# Nanobody mutations against proteasome subunit alpha type-7-1B

The nanobody covered a surface made mostly of loops on proteasome subunit alpha type-7-1B from Pterygota (winged insects). Aromatic rings and prolines lay there among charged and polar side chains. All structures and binding effects described here were computed, not measured.

Target sequence: MSRFDESVNIYSDGHLLQVEYAQEAVRKGSTVGLRTKECVVLGVEKRAIDSLQIERTSRKIKKIDQHMAMTFAGLTADARVLVSRAQVEAQSHRLNFDRPASVEYITRYLARLKQTYTQSVARRPFGVSCLIGGFDEDGRPRLFQTDPSGIYYEWSANTTGRLGQTVNEYLEKNTAAISRTPDAASAMKHVVRALFTATSLDPASIELAVLRYWQPIEMVKPETLEYLLGVIKQEAVEEALTKAP

Starting nanobody: DVQLVESGGGLVQAGGSLRVSCAASGRTSSIYVMGWFRQAPGKEREFVAAINWKYGRAYYADSVKGRFTISRDSAKNTVYLQMNSLKPEDTAVYYCAAGVSRAKLLGGQEETYDYWGQGTQVTVSS

Predicted complex (target, then binder):
Amino acid sequence: MSRFDESVNIYSDGHLLQVEYAQEAVRKGSTVGLRTKECVVLGVEKRAIDSLQIERTSRKIKKIDQHMAMTFAGLTADARVLVSRAQVEAQSHRLNFDRPASVEYITRYLARLKQTYTQSVARRPFGVSCLIGGFDEDGRPRLFQTDPSGIYYEWSANTTGRLGQTVNEYLEKNTAAISRTPDAASAMKHVVRALFTATSLDPASIELAVLRYWQPIEMVKPETLEYLLGVIKQEAVEEALTKAP
Amino acid sequence: DVQLVESGGGLVQAGGSLRVSCAASGRTSSIYVMGWFRQAPGKEREFVAAINWKYGRAYYADSVKGRFTISRDSAKNTVYLQMNSLKPEDTAVYYCAAGVSRAKLLGGQEETYDYWGQGTQVTVSS
């Protein structure tokens, strides 16, 4: 029964266990982000849960501001806190400076908040990896990822999730081609294909958002997702046929 | 305050080209973005194109991408819309708009724009 005192366990063995649980939750999720010259695409897996699938109907890609969105892998309750804090900070920035926050500004804010929780004996680490995408005022597309410890990096493409090595190999093979052909349709296809290598997909199992300079965040409709999945499945069949012995 | 005057509208055959322009006067140093909207008979006004005044970055509605080009002449405080490969569905009144708030970042939204011109008619015959 020593485990029923969570504050003691947090500052000794319990703290290590909570960190491990948070890291495991992040590893079980799948997110993909891709930045091109024209857009930023965010994709996330919505894992199926049995007949009680209330989480499948909730959005995992969240608007932070008109020019910025975030998705996550890990604990949904922790993500909701971080989304709420980012939204408030973005609004405060607009009020204080009469201009929107840069993507890096919000990313750094969240990273510092995570660092505070990692270092505090009274709190546990946030169990979430965040992927933040958007556009700065000058029209530059930006994509950042923060881990549970509060370290962050900027990426041209980033993935988290179960089969991360396989997905990274796909992105590495295709990132240069994507950078040269910056249309949103190609970017969406690459993100869905990356998610497809990490999981068995149907349209209800993924969320996809496209961010474009000066446009509202586009949540990709199920019809478009069905089309993209069909194209990717057909390409996989064609590849298997050409490689048959 | 900013005043906007469009010019260059007219009648053109399908497949043809036309250039409309919009001259801004008044407190033009405050302009952050300029854009074009259009309204066909019986339809809601829709976004066509916008240009960020400081950085020159242009953005287009999908229906005109590749056919229309927005450009600016900062010395004359004028924005242009070059319309190529015109189709009958491009027939509309074309409105110039200017926005002065840097806190608004949705160039395709009417709410971003604070000042509007009177419009110029473009008619594309089949």
């Amino acid at each position: 029964m020593s485990r029923f005192d969570e504050s003691v366990n947090i500052y000794s063995d319990g703290h290590l266990l909570q960190v491990e649980y948070a890291q495991e939750a992040v590893r079980k999720g799948s997110t993909v982000g891709l930045r091109t010259k024209e857009c930023v695409v965010l994709g996330v897996e919505k894992r199926a849960i049995d007949s009680l699938q209330i989480e499948r109907t909730s959005r995992k890609i969240k608007k932070i501001d008109q020019h910025m969105a975030m998705t996550f892998a890990g604990l949904t309750a922790d993500a909701r806190v971080l989304v709420s804090r980012a939204q408030v900070e973005a609004q405060s920035h607009r009020l204080n400076f009469d201009r929107p926050a840069s993507v890096e500004y919000i990313t750094r804010y969240l990273a510092r908040l995570k660092q505070t929780y990692t270092q505090s004996v009274a709190r546990r680490p946030f169990g979430v990896s965040c992927l933040i995408g958007g556009f700065d005022e000058d029209g530059r597309p930006r994509l950042f990822q923060t881990d549970p410890s509060g370290i962050y990096y900027e990426w041209s493409a980033n993935t988290t999730g179960r089969l991360g090595q396989t997905v990274n190999e796909y992105l590495e093979k295709n990132t240069a081609a994507i950078s040269r052909t910056p249309d949103a349709a190609s970017a969406m296809k690459h993100v869905v294909r990356a998610l497809f290598t990490a999981t068995s997909l149907d349209p209800a199992s993924i969320e996809l958002a496209v961010l474009r300079y000066w446009q509202p965040i586009e949540m990709v409709k199920p019809e478009t997702l069905e089309y993209l999945l069909g194209v990717i499945k057909q390409e996989a069949v064609e590849e298997a046929l050409t490689k048959a012995p | 305050d900013v005043q906007l005057v469009e010019s260059g509208g007219g009648l053109v055959q399908a497949g043809g080209s036309l250039r409309v322009s919009c001259a801004a006067s008044g407190r033009t140093s405050s302009i952050y973005v300029m854009g074009w909207f259009r309204q066909a008979p019986g339809k809601e006004r829709e976004f066509v194109a916008a240009i960020n005044w400081k950085y020159g970055r242009a953005y287009y509605a999908d229906s005109v991408k590749g056919r229309f080009t927005i450009s600016r002449d900062s010395a004359k405080n004028t924005v242009y819309l070059q319309m190529n490969s015109l189709k009958p569905e491009d027939t509309a009144v074309y409105y110039c708009a200017a926005g002065v708030s840097r806190a608004k970042l949705l160039g395709g939204q009417e709410e971003t724009y604070d000042y509007w011109g009177q419009g110029t008619q473009v008619t594309v015959s089949s």

Residues were numbered sequentially along each chain, not by an antibody scheme. Each mutant was built on and compared with the baseline, the best design up to that point.

## 1. L106→M

In the binder's CDR3, L106 rested against target Q66, Q215 and P216. Predicted binding was reduced with methionine, and the baseline stood. The mutant could not be placed reliably on the target, so its contacts were unknown. A flexible, unbranched chain may have suited this patch less well than leucine.

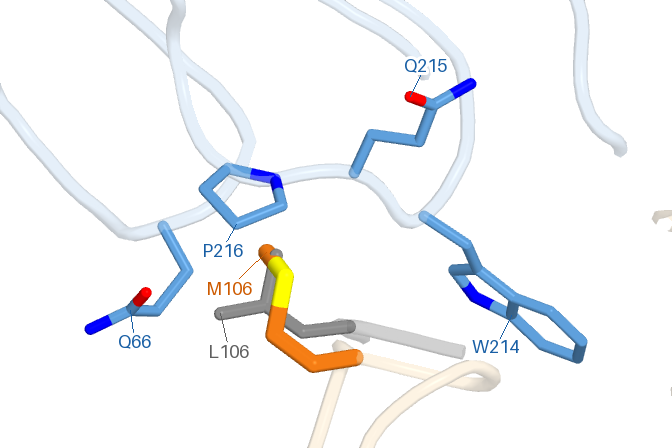
L106→M beside target Q66, W214, Q215 and P216, with the old side chain gray, the new one orange and target residues blue. Here and below, any dashes link polar atoms that lie close in one sampled model; the description keeps to bonds found in a majority of the models.

## 2. A103→L

CDR3 residue A103 hydrogen-bonded to target R94 through its backbone. Leucine was predicted to be beneficial, and this mutant became the baseline. L103 kept the bond and added side-chain contact with target R94, D98 and R99, although binder L106 lost touch with Q66. Leucine probably covered the nonpolar stretches of these charged residues, which alanine was too short to reach.

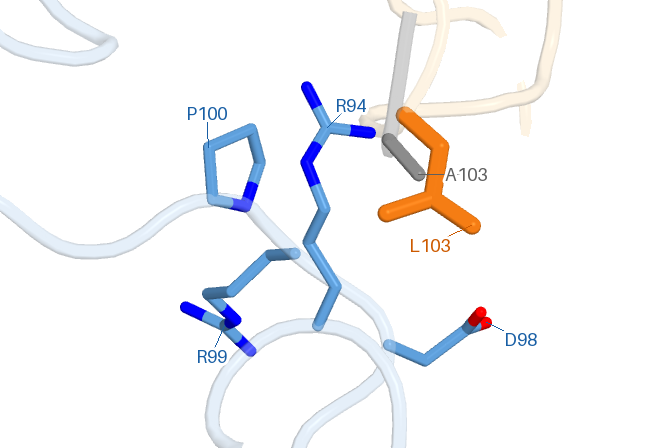
A103→L with target R94, D98, R99 and P100.

## 3. G108→Y

G108, also in CDR3, only grazed target W214. With tyrosine, predicted affinity was much lower, and glycine was retained. No trustworthy binding arrangement emerged. The loop may have needed glycine's backbone freedom or lacked room for a ring.

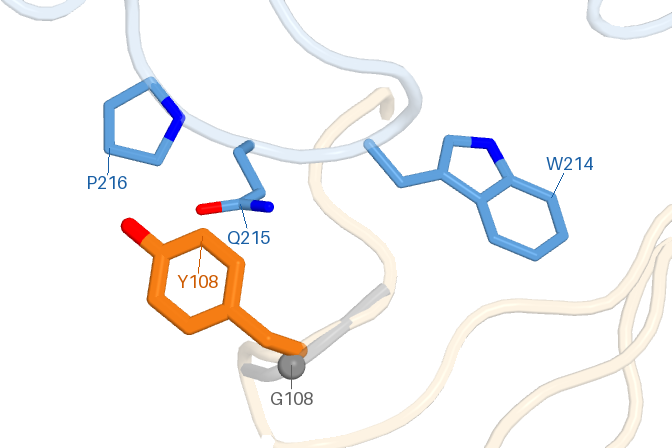
G108→Y near target W214, Q215 and P216.

## 4. N52→Y

From CDR2, N52 hydrogen-bonded to target Y213 and the backbone of E137, and lay against W214. Tyrosine was predicted to be strongly deleterious and was dropped. The modelled complex was too uncertain to interpret, but a long aromatic side chain was unlikely to reproduce the bonds of a compact amide.

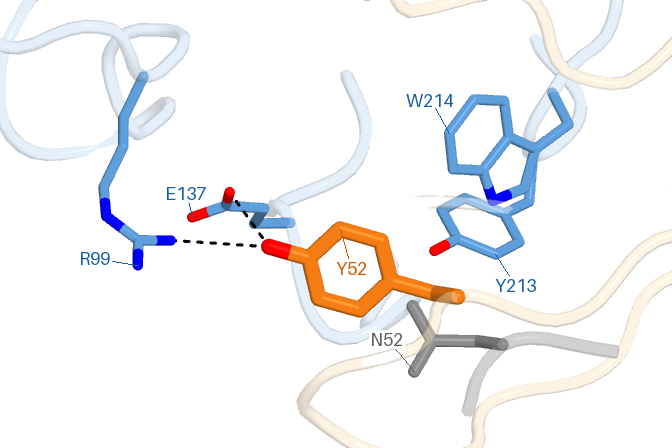
N52→Y among target R99, E137, Y213 and W214.

## 5. G107→Q

The backbone of CDR3 residue G107 formed a hydrogen bond with the backbone of target W214. Glutamine sharply reduced predicted binding, leaving the baseline in place. The mutant had no dependable placement. Backbone pairing requires a close approach, which a side chain this large may have obstructed.

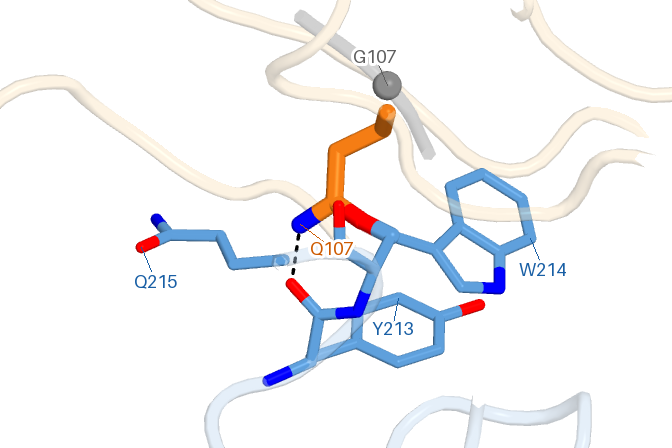
G107→Q beside target Y213, W214 and Q215.

## 6. L103→M

Binder L103 leaned on target R94, D98 and R99, with its backbone bonded to R94. Predicted affinity was lower for the methionine mutant, so leucine stayed. M103 made the same contacts, which therefore did not explain the loss. Methionine's greater flexibility may have made it costlier to hold in position.

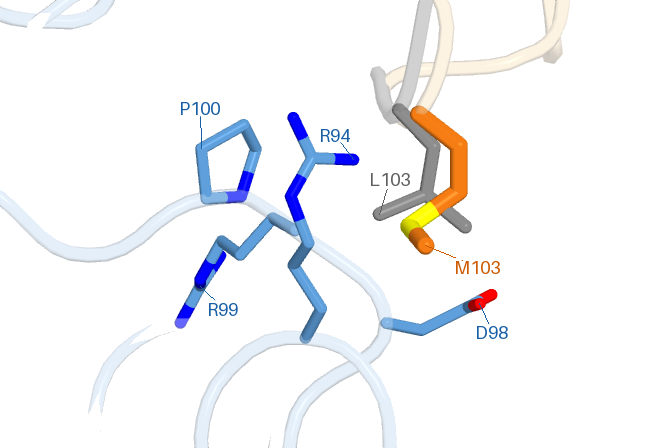
L103→M with target R94, D98, R99 and P100.

## 7. G107→T

Threonine replaced the CDR3 glycine whose backbone paired with that of target W214. Predicted binding was greatly reduced, and the mutation was discarded. T107 touched W214 but lost the backbone bond, and binder A50 and Y59 both lost contact with W214. Binder R57 gained a hydrogen bond to the backbone of target K37, and L106 regained Q66, evidently without compensating. Threonine's branch next to the backbone probably disturbed the fit around the tryptophan.

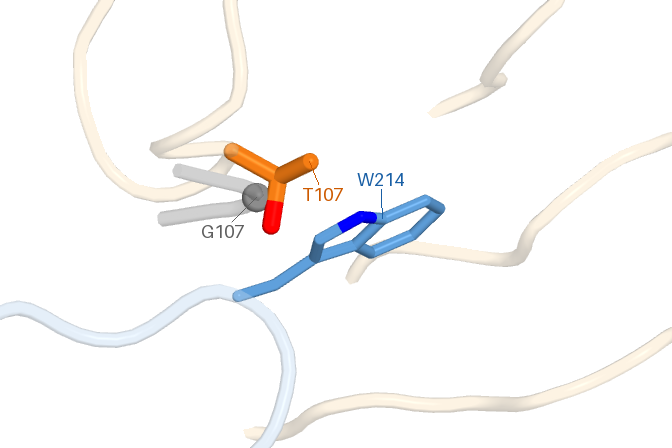
G107→T next to target W214.

## 8. L103→F

Phenylalanine was put in place of binder L103, which covered target R94, D98 and R99 and bonded to R94 through its backbone. The mutation was predicted to be highly deleterious, and the baseline was kept. The binder's position became uncertain. A rigid ring was perhaps too bulky for a site that accommodated leucine.

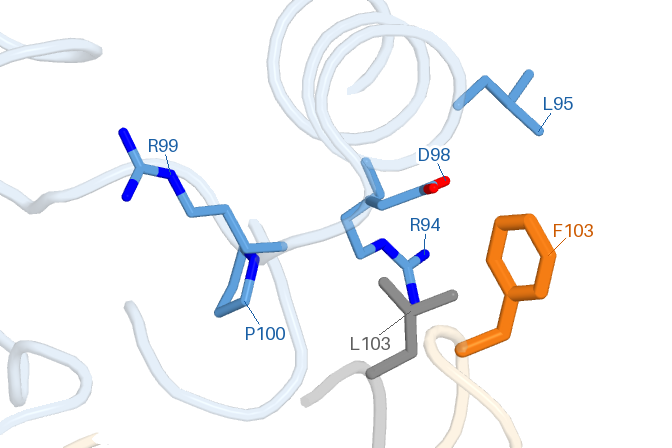
L103→F with target R94, L95, D98, R99 and P100.

## 9. A50→S

The methyl group of A50, in CDR2, sat against target W214. Serine gave lower predicted affinity and was not carried forward. S50 still touched W214, but binder Y59 no longer did. A hydroxyl was probably a poorer neighbour for the largely nonpolar indole ring.

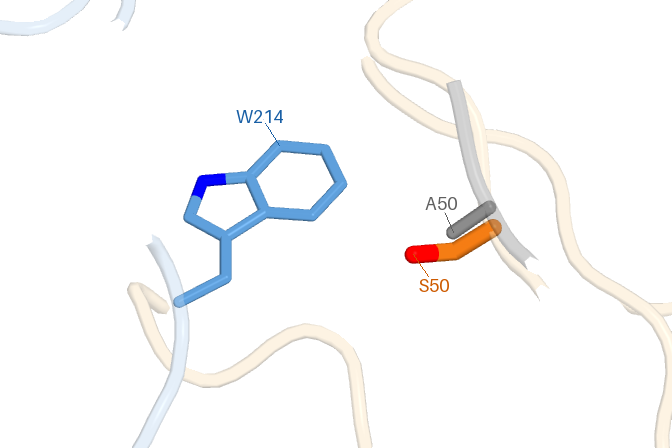
A50→S next to target W214.

## 10. L105→I

In the baseline, CDR3 residue L105 contacted target Q66, H67 and P100. Isoleucine improved predicted binding and entered the baseline. I105 kept H67 and P100 and exchanged Q66 for W214, while binder L106 recovered contact with Q66. Moving the branch closer to the backbone apparently fitted the same nonpolar volume better among the target's rings.

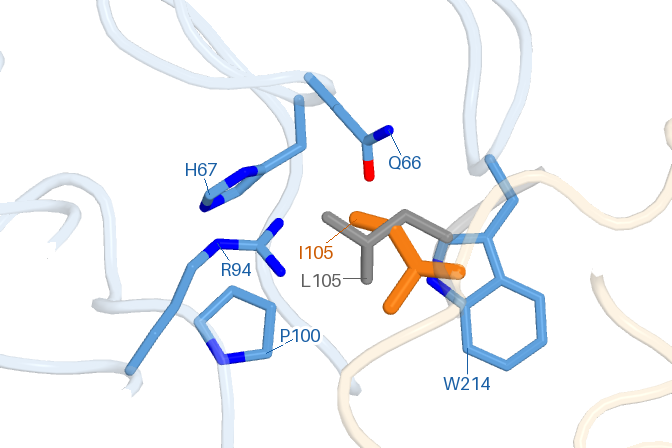
L105→I among target Q66, H67, R94, P100 and W214.

## 11. I105→V

Binder I105 reached target H67, P100 and W214. Shortening it to valine was predicted to be deleterious, so isoleucine remained. V105 touched Q66 and P100 but neither H67 nor W214. Since valine branches at the same place, the site seemed to need isoleucine's length as well as its shape.

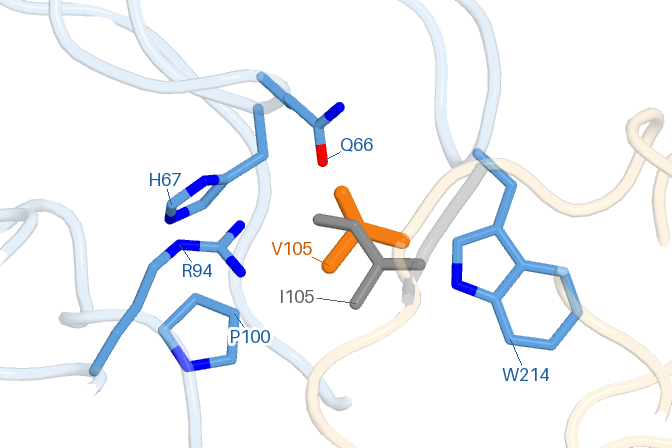
I105→V among target Q66, H67, R94, P100 and W214.

## 12. L106→I

At this stage binder L106 lay against target Q66, W214, Q215 and P216. Predicted affinity was lower with isoleucine, and the baseline did not change. I106 kept the other contacts but lost W214. Together with the methionine mutant, this suggested a preference for leucine's particular shape over nonpolar bulk alone.

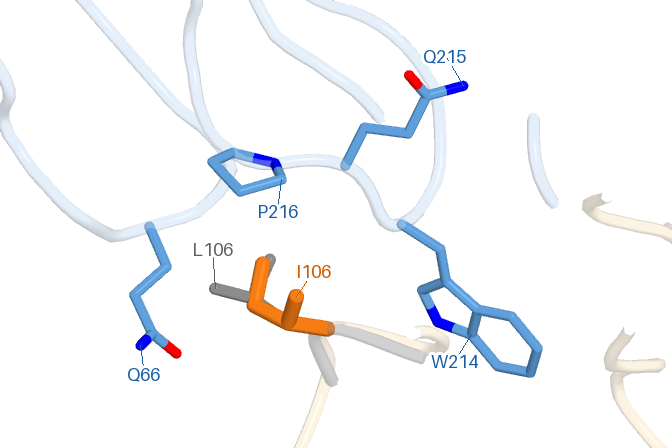
L106→I beside target Q66, W214, Q215 and P216.

## 13. I105→R

Arginine replaced binder I105, the neighbour of target H67, P100 and W214. Predicted binding was severely reduced, and the mutant was set aside. No credible complex was obtained. A long, charged side chain probably fitted poorly among these rings, and nearby target R94 and R99 may have repelled it.

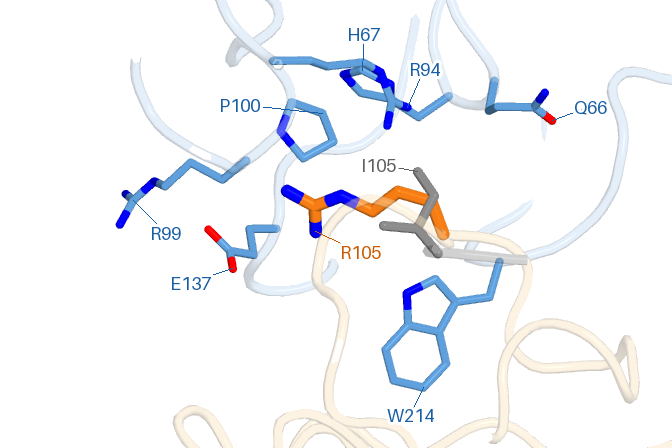
I105→R with target Q66, H67, R94, R99, P100, E137 and W214.

## 14. V33→K

V33, in CDR1, was in contact with target W214. Predicted affinity was higher with lysine, making this mutant the baseline. K33 also lay against W214. Binder Y32 gained a hydrogen bond to W214 while losing contact with target E137, binder N52 gained one to the E137 backbone, and L106 lost Q66. The new bonds may have accounted for the gain. Lysine can also interact favorably with an aromatic ring, though the contacts did not establish that here.

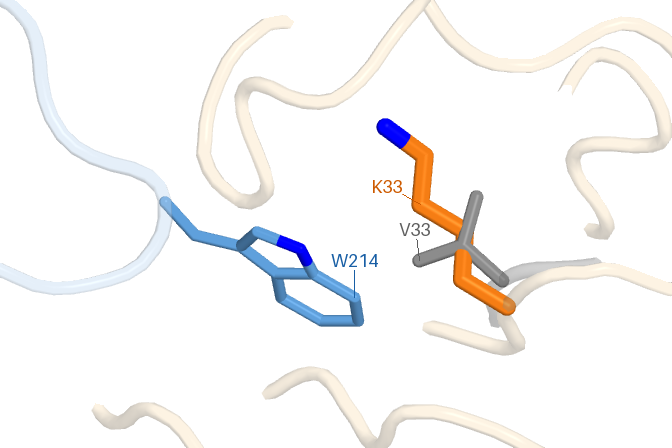
V33→K next to target W214.

## 15. G107→A

Binder G107, still paired with the backbone of target W214, was changed to alanine. Predicted binding was essentially unchanged, and the baseline kept glycine. A107 preserved the bond and added contact with W214. Binder Y32 regained target E137 and L106 regained Q66, but the I105 backbone lost a hydrogen bond to W214. These shifts may have cancelled out. The position seemed to have room for a methyl group, but not for threonine or glutamine.

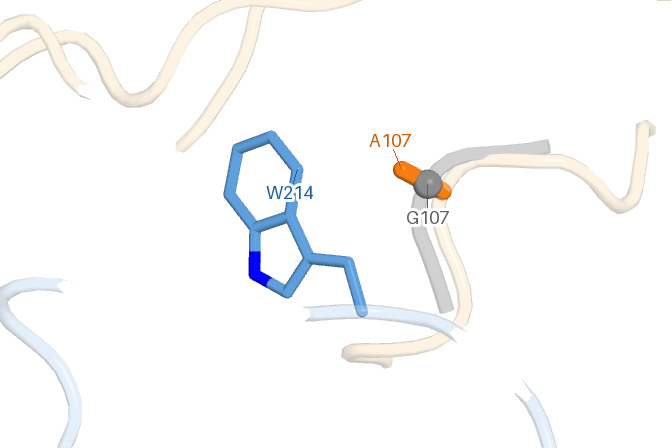
G107→A next to target W214.

## The best design

The best design carried V33→K, A103→L and L105→I. Its predicted binding was greatly improved over the starting nanobody, and its interface was modelled with confidence.

Final nanobody: DVQLVESGGGLVQAGGSLRVSCAASGRTSSIYKMGWFRQAPGKEREFVAAINWKYGRAYYADSVKGRFTISRDSAKNTVYLQMNSLKPEDTAVYYCAAGVSRLKILGGQEETYDYWGQGTQVTVSS

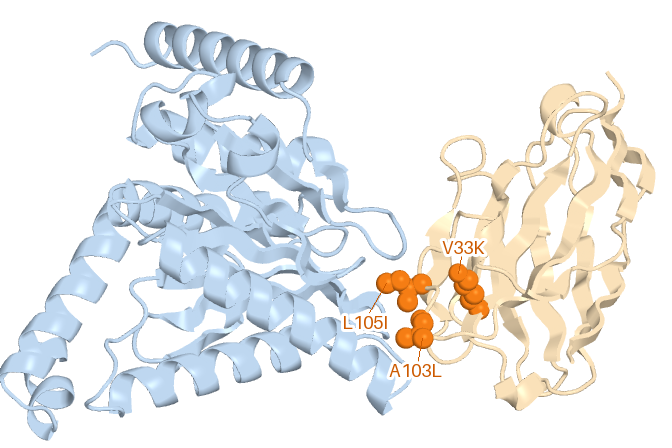
The whole final complex, with the target pale blue, the binder pale orange and side chains that differ from the start as orange spheres.

## What the predictions favor on this target

Target W214 was the centre of the modelled interface, engaged by all the CDRs. Binder Y32, K33, A50, N52 and Y59 surrounded it, and the backbones of I105 and G107 hydrogen-bonded to it. The predictions favored lysine over valine at binder position 33, alanine over serine at 50, and glycine or alanine at 107.

In CDR3, they favored aliphatic side chains of a specific shape: leucine at 103 against target R94, D98 and R99; isoleucine at 105 against Q66, H67 and P100; and leucine at 106 against Q215 and P216. Even conservative replacements of these lowered predicted affinity.

Polar contacts completed the interface. Binder N52 hydrogen-bonded to target E137 and Y213, where its small amide was preferred to tyrosine. Binder R57 and R102 formed salt bridges with target E38 and E137, respectively, although R102 also lay near the like charge of R99. Neither arginine was mutated, so their contributions remained untested.

The predictions argued most strongly against aromatic rings at binder positions 52, 103 and 108, arginine at 105, and threonine or glutamine at 107.